Side-chain swaps in an antibody against an avian Kazal-like protein

The target was a Kazal-like domain-containing protein from birds.

Target sequence: QSASPKAACGNYDIRKGCTKNFDPVCGTDSVLYGNECLLCVQNMERHTDVRIKNRGMCQEPSPRSSSA

Starting antibody Fv, numbered sequentially along each chain: VH: EVQLVESGAEVKKPGASVKVSCKASGYTFTDYFMHWVRQAPGQRLEWMGWIAIEYGQTKYSQKFQDRVTITRDTSASTAYMELSSLRSEDTAIYYCARDNIPPFKKTKDSSGVGLKYWGQGTLVTVSS VL: QSALTQPASVSGSPGQSITISCTGTSSDIGGYMSDSWFQQHPGKAPKLMLYDDSKRPSGVSSRFSGSKSGNTASLTISGLQAEDEADYYCSSIYAGMDLVFGGGTKLTVL

Co-folded model of the target and the binder:
Amino acid sequence: QSASPKAACGNYDIRKGCTKNFDPVCGTDSVLYGNECLLCVQNMERHTDVRIKNRGMCQEPSPRSSSA
Amino acid sequence: EVQLVESGAEVKKPGASVKVSCKASGYTFTDYFMHWVRQAPGQRLEWMGWIAIEYGQTKYSQKFQDRVTITRDTSASTAYMELSSLRSEDTAIYYCARDNIPPFKKTKDSSGVGLKYWGQGTLVTVSS
Amino acid sequence: QSALTQPASVSGSPGQSITISCTGTSSDIGGYMSDSWFQQHPGKAPKLMLYDDSKRPSGVSSRFSGSKSGNTASLTISGLQAEDEADYYCSSIYAGMDLVFGGGTKLTVL
Repeated sequence: QSASPKAACGNYDIRKGCTKNFDPVCGTDSVLYGNECLLCVQNMERHTDVRIKNRGMCQEPSPRSSSA
Repeated sequence: EVQLVESGAEVKKPGASVKVSCKASGYTFTDYFMHWVRQAPGQRLEWMGWIAIEYGQTKYSQKFQDRVTITRDTSASTAYMELSSLRSEDTAIYYCARDNIPPFKKTKDSSGVGLKYWGQGTLVTVSS
Repeated sequence: QSALTQPASVSGSPGQSITISCTGTSSDIGGYMSDSWFQQHPGKAPKLMLYDDSKRPSGVSSRFSGSKSGNTASLTISGLQAEDEADYYCSSIYAGMDLVFGGGTKLTVL
């Protein structure tokens, strides 16, 4: 995909903190975030501009086991 | 009930690798993350990494990322942690631990890391 | 990549209450995910006592309670008993799902 959706960080008031729900997003840095709000908080605290690469996990489910 | 049973103690020489297994039972193995945590004698707990079992996705502690590999075999309900290039300071008890959070189900009460279930620990001794 | 600071030791008498603190170095504790607390007796695996800052798993006594204010999480044990003598670890998770443990606190019961 040529463009990543942006996190809607303007919808979150970081002074209130984030909800504690696990609703993961994968950032454009390939990092799994616990939810979108947490990605936004980290952007503000670390002065970064990580966007959402995809909602959910960073990898697709794998039907094969890894090497044992 | 939920059980995590780890493989037996290991004695290794510096430079070798060790692979510890963690066989899970009593729950749907693929629904959860599995963590690996170690503790050297008399020392603090150290988180090594996790694997999201269904996806095979991992996250490693920066300290261990160059030497640790976490895998799983879903048909055997078993997770594995392999640590390479062993040194004497890698002598420790290695634990697997499952968190409370099913990564694919939304609940308001499952946002935090709650490592409720732990294996019995595997002692790995690295000596010349 | 945050450090969690705990006192090295605390002590109390049977029946008293004690509090163990766990302080992060930035907004890592205060701004995102939850804290957990673990009890560890010698030779045993850690036992989860609290998660999500203050929730108790089933089977954990209500004598154990938790709270969080700013960058500091606290574990309070009321009605101290001899079996509470153990090492206690806090943990927290970053927004990027890294987990960190505190250095541990040895609780001595007189």

All structures and binding effects described here were predicted by computation, not measured in a laboratory.

Mutant 1. Swapping heavy-chain phenylalanine 104 to threonine and light-chain alanine 95 to leucine gave a far worse predicted binder than the starting design, the first reference. Phe104 had rested on the target's Met57. Ala95 had nestled against target Tyr33, Leu38 and Gln42, with a backbone hydrogen bond to Gly34. The mutant could not be placed reliably, but leucine may have crowded a snug site, or threonine offered too little nonpolar surface.

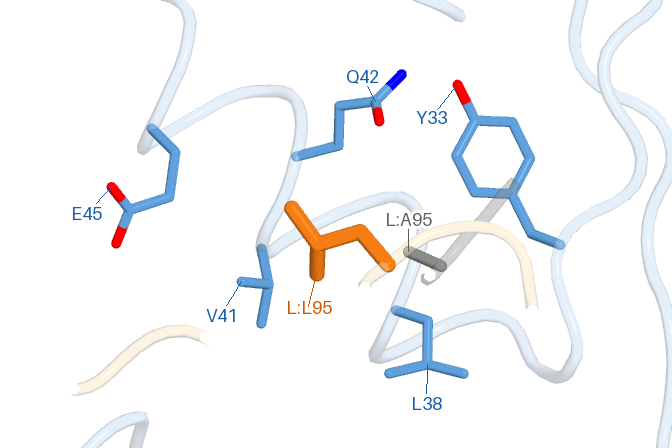
Light-chain alanine 95 to leucine near target Tyr33, Leu38 and Gln42, with the old side chain gray, the new one orange and target residues blue. Throughout, dashed lines are the polar contacts of just the one model drawn; the text goes by what most predictions agree on, which may be fewer bonds.

Mutant 2. For heavy-chain glutamate 54 to phenylalanine with glutamine 57 to threonine, the predicted binding outlook was negative. In CDR-H2, Glu54 had lain against target Pro61, its backbone bonded to Ser62, while Gln57 had hydrogen-bonded to the backbone of target Cys58 and Gln59. Threonine might be too short for that job, though no dependable pose emerged to show it.

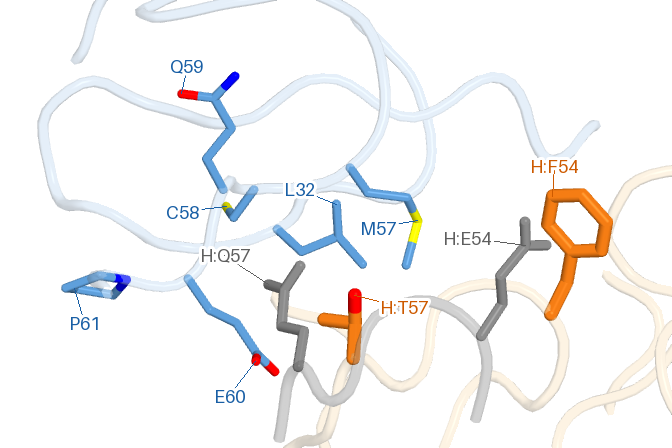
Heavy-chain glutamine 57 to threonine and glutamate 54 to phenylalanine, with target Cys58, Gln59 and Pro61.

Mutant 3. With heavy-chain phenylalanine 33 changed to methionine and glutamate 54 to phenylalanine, the target was predicted to be engaged less well than by the reference. The ring of Phe33 had covered target Phe22 and Met57, which a flexible methionine might do less effectively. The pose was again uncertain, and the position 54 swap shared with mutant 2 could equally have been responsible.

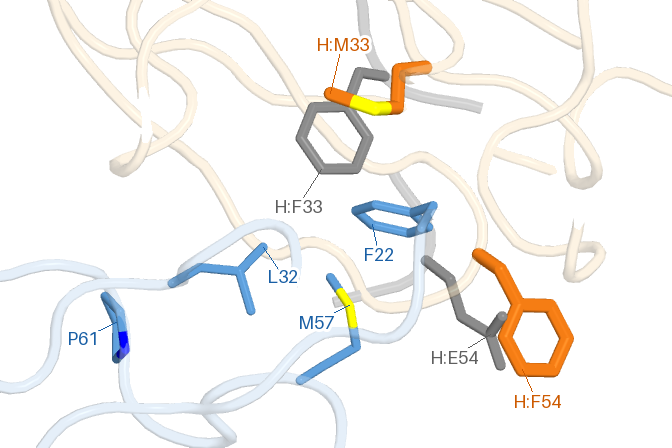
Heavy-chain phenylalanine 33 to methionine and glutamate 54 to phenylalanine, with target Phe22, Met57 and Pro61.

Mutant 4. Heavy-chain proline 103 to leucine with light-chain glycine 96 to arginine brought a predicted affinity gain. Pro103 had touched target Phe22, whereas leucine met Met57. In CDR-L3, Gly96 had only grazed the target, but arginine lay along its Val31 and Tyr33. Added packing may have outweighed two like-charge encounters: Arg96 with target Arg46, and light-chain Lys68 with target Lys20. This mutant became the reference.

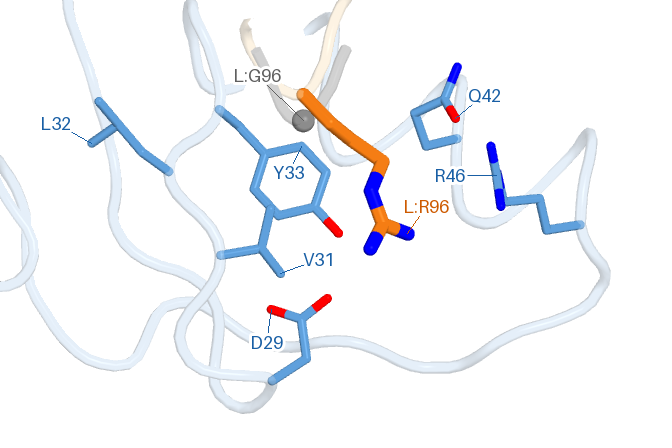
Light-chain glycine 96 to arginine, with target Val31, Tyr33 and Arg46.

Mutant 5. With heavy-chain serine 111 changed to lysine and light-chain tyrosine 94 to glycine, the antibody was predicted to outperform the reference. In CDR-H3, Ser111 had lacked a stable contact in that reference, but lysine leaned on target Lys20, presumably through its hydrocarbon stem. Neighboring Ser110 gained a backbone hydrogen bond to target Phe22. Neither residue at light-chain 94 held the target, so any effect there was probably indirect. Both swaps were carried forward.

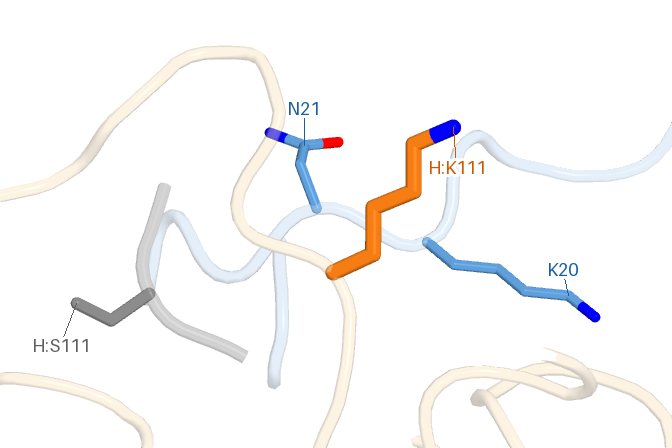
Heavy-chain serine 111 to lysine beside target Lys20 and Asn21, with the old binder laid onto the new pose.

Mutant 6. Light-chain tyrosine 32 to arginine with arginine 96 to serine made a worse predicted binder than the reference. Tyr32 had covered target Leu38 and Val41 and hydrogen-bonded to Glu45, while arginine merely brushed Leu38. Arg96 had spanned target Val31, Tyr33 and Gln42, of which serine kept only Tyr33. Relieving the charge clash apparently could not repay the lost packing.

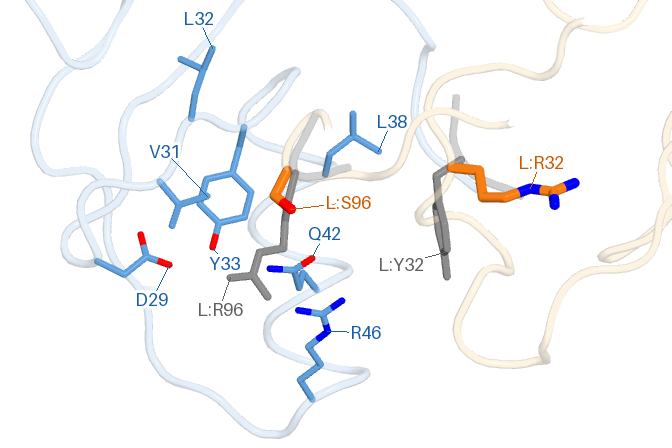
Light-chain arginine 96 to serine and tyrosine 32 to arginine, with target Val31, Tyr33, Leu38 and Arg46.

Mutant 7. For heavy-chain glutamine 57 to aspartate with lysine 106 to alanine, the computed outlook was unfavorable. Aspartate preserved the hydrogen bonds to the backbone of target Cys58 and Gln59 and also touched Met57. Alanine, however, gave up the salt bridge from Lys106 to target Asp23, making it the likelier cause.

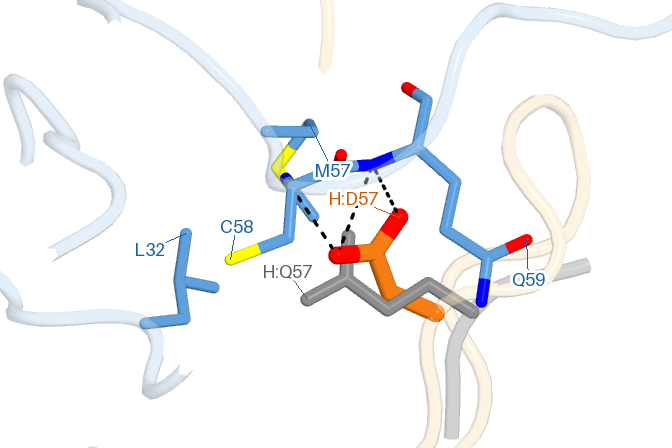
Heavy-chain glutamine 57 to aspartate, with target Met57, Cys58 and Gln59.

Mutant 8. With heavy-chain tryptophan 50 changed to methionine and tyrosine 55 to isoleucine, modelled engagement of the target was far worse. Methionine lost the tryptophan's contact with target Leu32. Tyr55 had stretched across target Met57, Glu60 and Pro61, but isoleucine reached only Met57. The pose shifted and heavy-chain Glu54 left target Pro61 and Ser62, suggesting that one or both rings had braced this region.

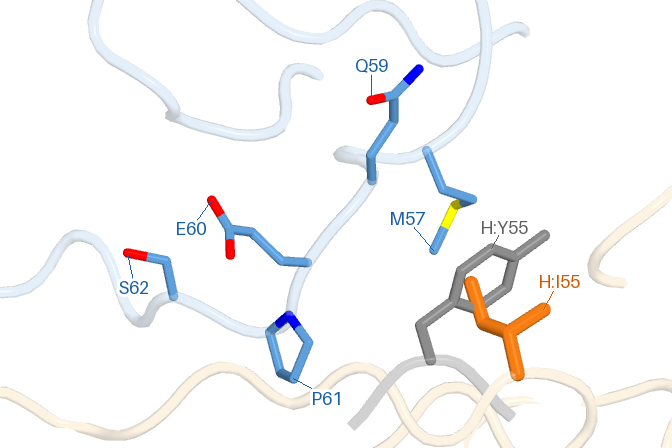
Heavy-chain tyrosine 55 to isoleucine, with target Met57, Glu60 and Pro61.

Mutant 9. Heavy-chain tyrosine 55 to leucine with isoleucine 101 to phenylalanine led to a predicted affinity loss. Leucine traded the tyrosine's broad footprint for target Gln59 alone, and phenylalanine dropped the isoleucine's contact with target Phe22. Again the pose moved and heavy-chain Glu54 let go, hinting that position 55 needed a ring's flat surface.

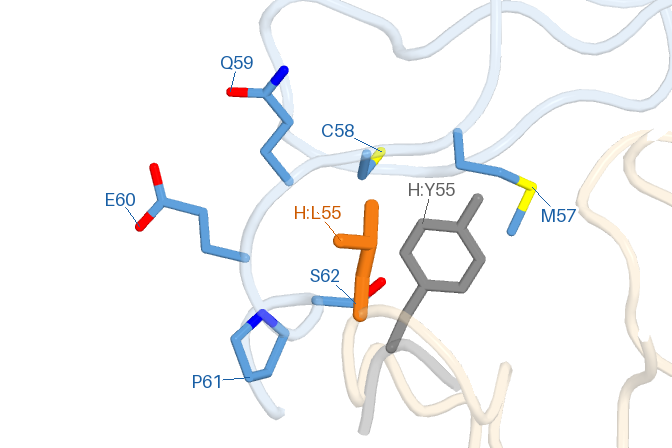
Heavy-chain tyrosine 55 to leucine, with target Met57, Gln59 and Pro61.

Mutant 10. With heavy-chain serine 110 changed to glutamate and light-chain serine 27 to arginine, the antibody was predicted to roughly match the reference, which was retained. The backbone bond from position 110 to target Phe22 disappeared, and the hydrogen bond from Ser27 to target Glu45 gave way to a glancing contact. The contacts did not explain why these losses were tolerated.

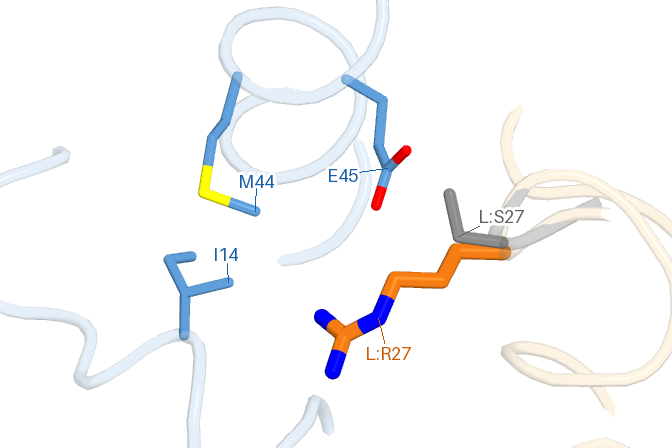
Light-chain serine 27 to arginine, with target Ile14, Met44 and Glu45.

Mutant 11. Heavy-chain alanine 52 to glutamate with light-chain aspartate 53 to threonine produced a far worse predicted binder. Ala52 had sat just within reach of target Met57, and Asp53 had formed a salt bridge with target Lys20. A charge beside the nonpolar methionine, or removal of that bridge, could have been costly, but no trustworthy pose was obtained.

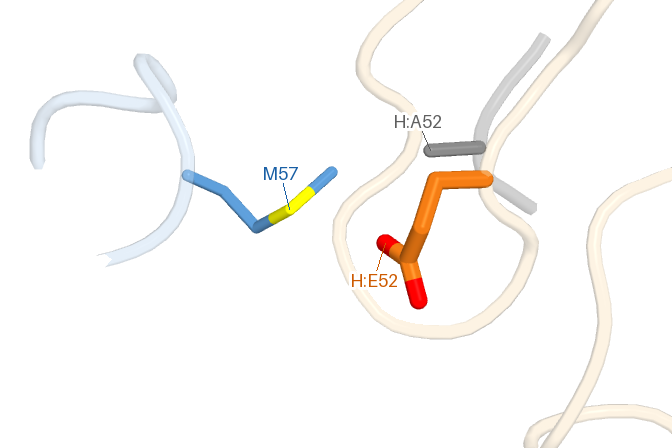
Heavy-chain alanine 52 to glutamate, with target Met57.

Mutant 12. For heavy-chain glutamine 57 to tyrosine with light-chain aspartate 28 to histidine, the predicted outlook was strongly negative. Tyrosine lay on target Leu32 and Met57 instead of bonding to the backbone of Cys58 and Gln59. Histidine lost the salt bridge from Asp28 to target Arg46. The pose shifted, and the new packing seemed a poor substitute for these polar anchors.

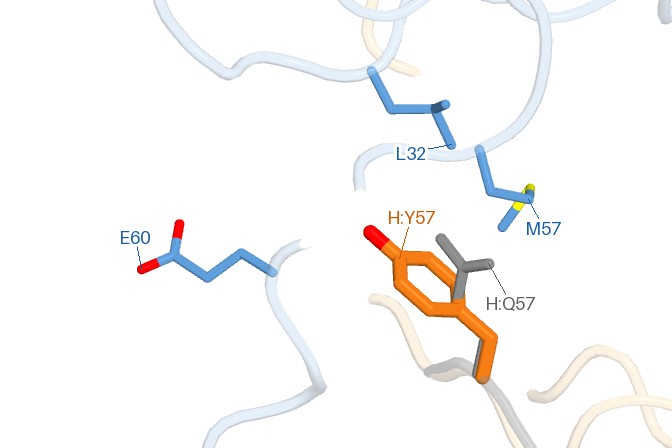
Heavy-chain glutamine 57 to tyrosine near target Leu32, Met57 and Glu60, with the old binder laid onto the new pose.

Mutant 13. With heavy-chain alanine 52 changed to serine and light-chain arginine 96 to isoleucine, the target was predicted to be held less well. Serine, like alanine, scarcely met target Met57. Isoleucine kept target Val31 and Tyr33 but missed Gln42, and the pose moved, separating heavy-chain Phe33 and Ser110 from target Phe22. As in mutant 6, a shorter residue at light-chain 96 may have lacked reach.

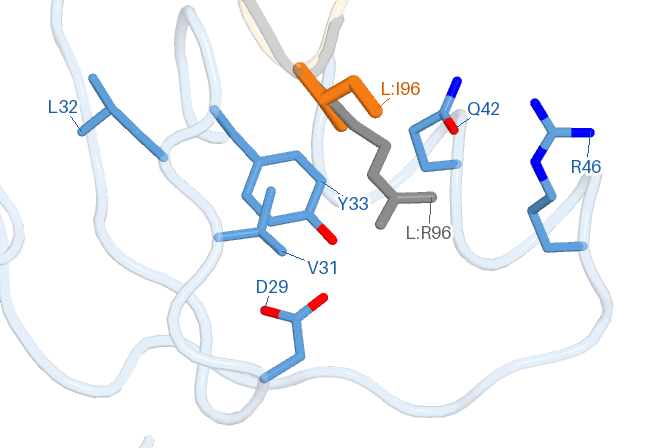
Light-chain arginine 96 to isoleucine, with target Val31, Tyr33 and Gln42.

Mutant 14. Light-chain arginine 96 to glutamate with methionine 97 to tryptophan yielded a predicted affinity gain. Glutamate still lay on target Val31 and Tyr33, hydrogen-bonded to Gln42, and replaced the repulsion from Arg46 with a salt bridge. Tryptophan kept the methionine's contacts with target Phe22 and Gly34, exchanging Leu32 for Lys20 and Leu38. Heavy-chain Gly112 and light-chain Ser92 and Ile93 gained hydrogen bonds to target Lys20, although some packing elsewhere was lost. Either swap could have contributed, and both entered the reference.

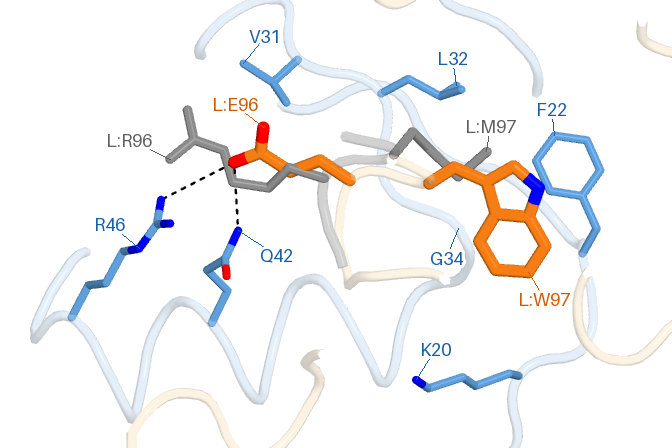
Light-chain arginine 96 to glutamate and methionine 97 to tryptophan, with target Lys20, Phe22, Gln42 and Arg46.

Mutant 15. With heavy-chain serine 110 changed to phenylalanine and light-chain serine 27 to asparagine, the antibody was predicted to underperform the reference. Position 27 only skimmed target Glu45 either way. Phe110 lost the backbone bond to target Phe22, but that loss had been tolerated in mutant 10. The accompanying loss of packing on target Lys20, by heavy-chain Lys111 and light-chain Ile93, may have mattered more.

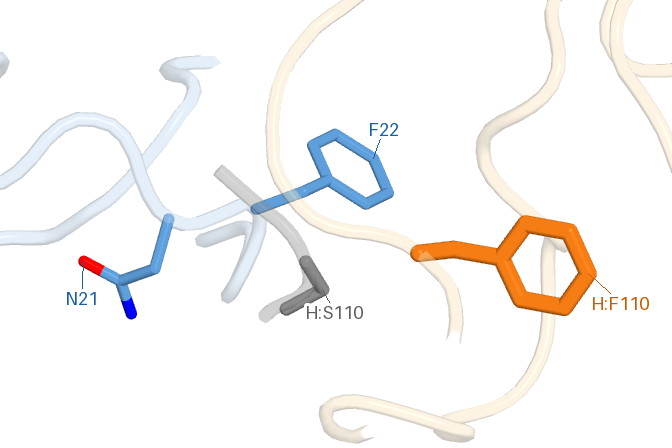
Heavy-chain serine 110 to phenylalanine, with target Asn21 and Phe22.

Mutant 16. Heavy-chain glycine 56 to asparagine with light-chain tryptophan 97 to methionine made a worse predicted binder. Position 56 remained marginal to target Gln59. Methionine regained target Leu32 but surrendered Lys20 and Leu38. Light-chain Ser92 also lost its bond to target Lys20, though light-chain Asp53 recovered its salt bridge there. This suggested a role for the tryptophan, without isolating it.

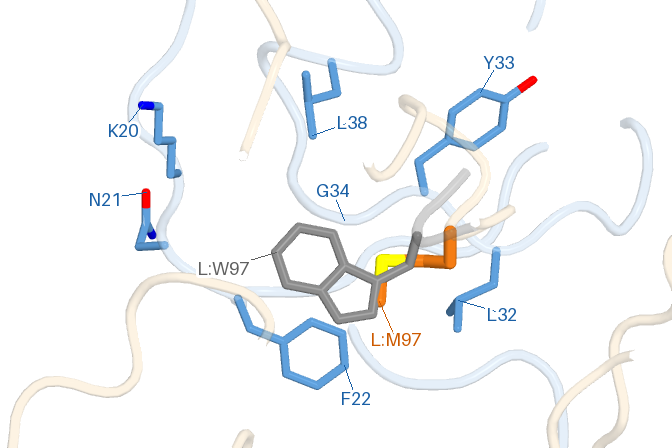
Light-chain tryptophan 97 to methionine, with target Lys20, Phe22, Leu32 and Leu38.

Mutant 17. For heavy-chain leucine 103 to isoleucine with light-chain aspartate 35 to proline, the computed outlook was negative. Both residues at 103 only grazed target Phe22. Proline lost the aspartate's faint contact with target Lys20, and light-chain Ser92 and Ile93 released that lysine too. Removing a nearby negative charge or distorting the backbone may have unsettled the site.

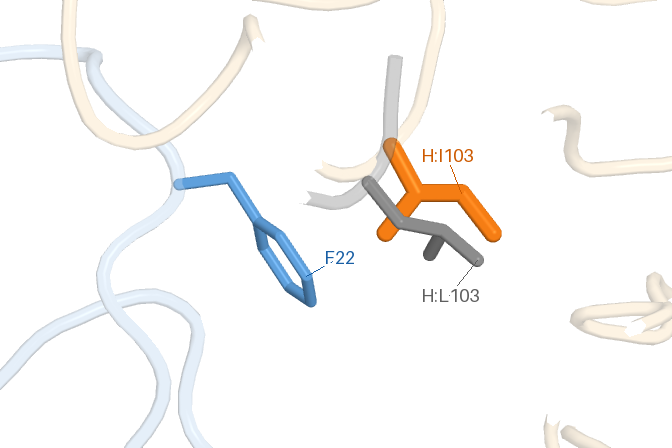
Heavy-chain leucine 103 to isoleucine, with target Phe22.

The best design was mutant 14, predicted with a confident interface to bind far better than the start. It carried heavy-chain proline 103 to leucine and serine 111 to lysine, plus light-chain tyrosine 94 to glycine, glycine 96 to glutamate and methionine 97 to tryptophan.

Final sequence: VH: EVQLVESGAEVKKPGASVKVSCKASGYTFTDYFMHWVRQAPGQRLEWMGWIAIEYGQTKYSQKFQDRVTITRDTSASTAYMELSSLRSEDTAIYYCARDNIPLFKKTKDSKGVGLKYWGQGTLVTVSS VL: QSALTQPASVSGSPGQSITISCTGTSSDIGGYMSDSWFQQHPGKAPKLMLYDDSKRPSGVSSRFSGSKSGNTASLTISGLQAEDEADYYCSSIGAEWDLVFGGGTKLTVL

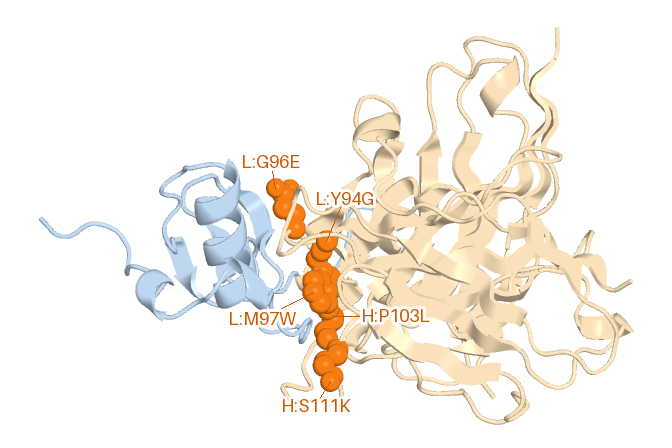
The final complex, with the target pale blue, the binder pale orange and side chains differing from the start as orange spheres.

Because swaps came in pairs, the preferences at single positions remained inferences. In the light chain, the predictions favored a small residue at 95 against target Gly34, a long acidic one at 96 reaching Gln42 and Arg46, and a large aromatic at 97 over Phe22 and Leu38. Target Lys20 was best surrounded by packing and hydrogen bonds from light-chain Ser92 and Ile93 and heavy-chain Lys111 and Gly112.

In the heavy chain, they favored rings at 33, 50 and 55 against target Phe22, Leu32, and Met57 with Pro61, respectively. Glu54 and Gln57 supplied hydrogen bonds to the target's backbone at Ser62 and at Cys58 and Gln59. The predictions argued against replacing those rings with aliphatic side chains, enlarging heavy-chain Ala52 or light-chain Ala95, and removing charged partners of target Lys20, Asp23 or Arg46.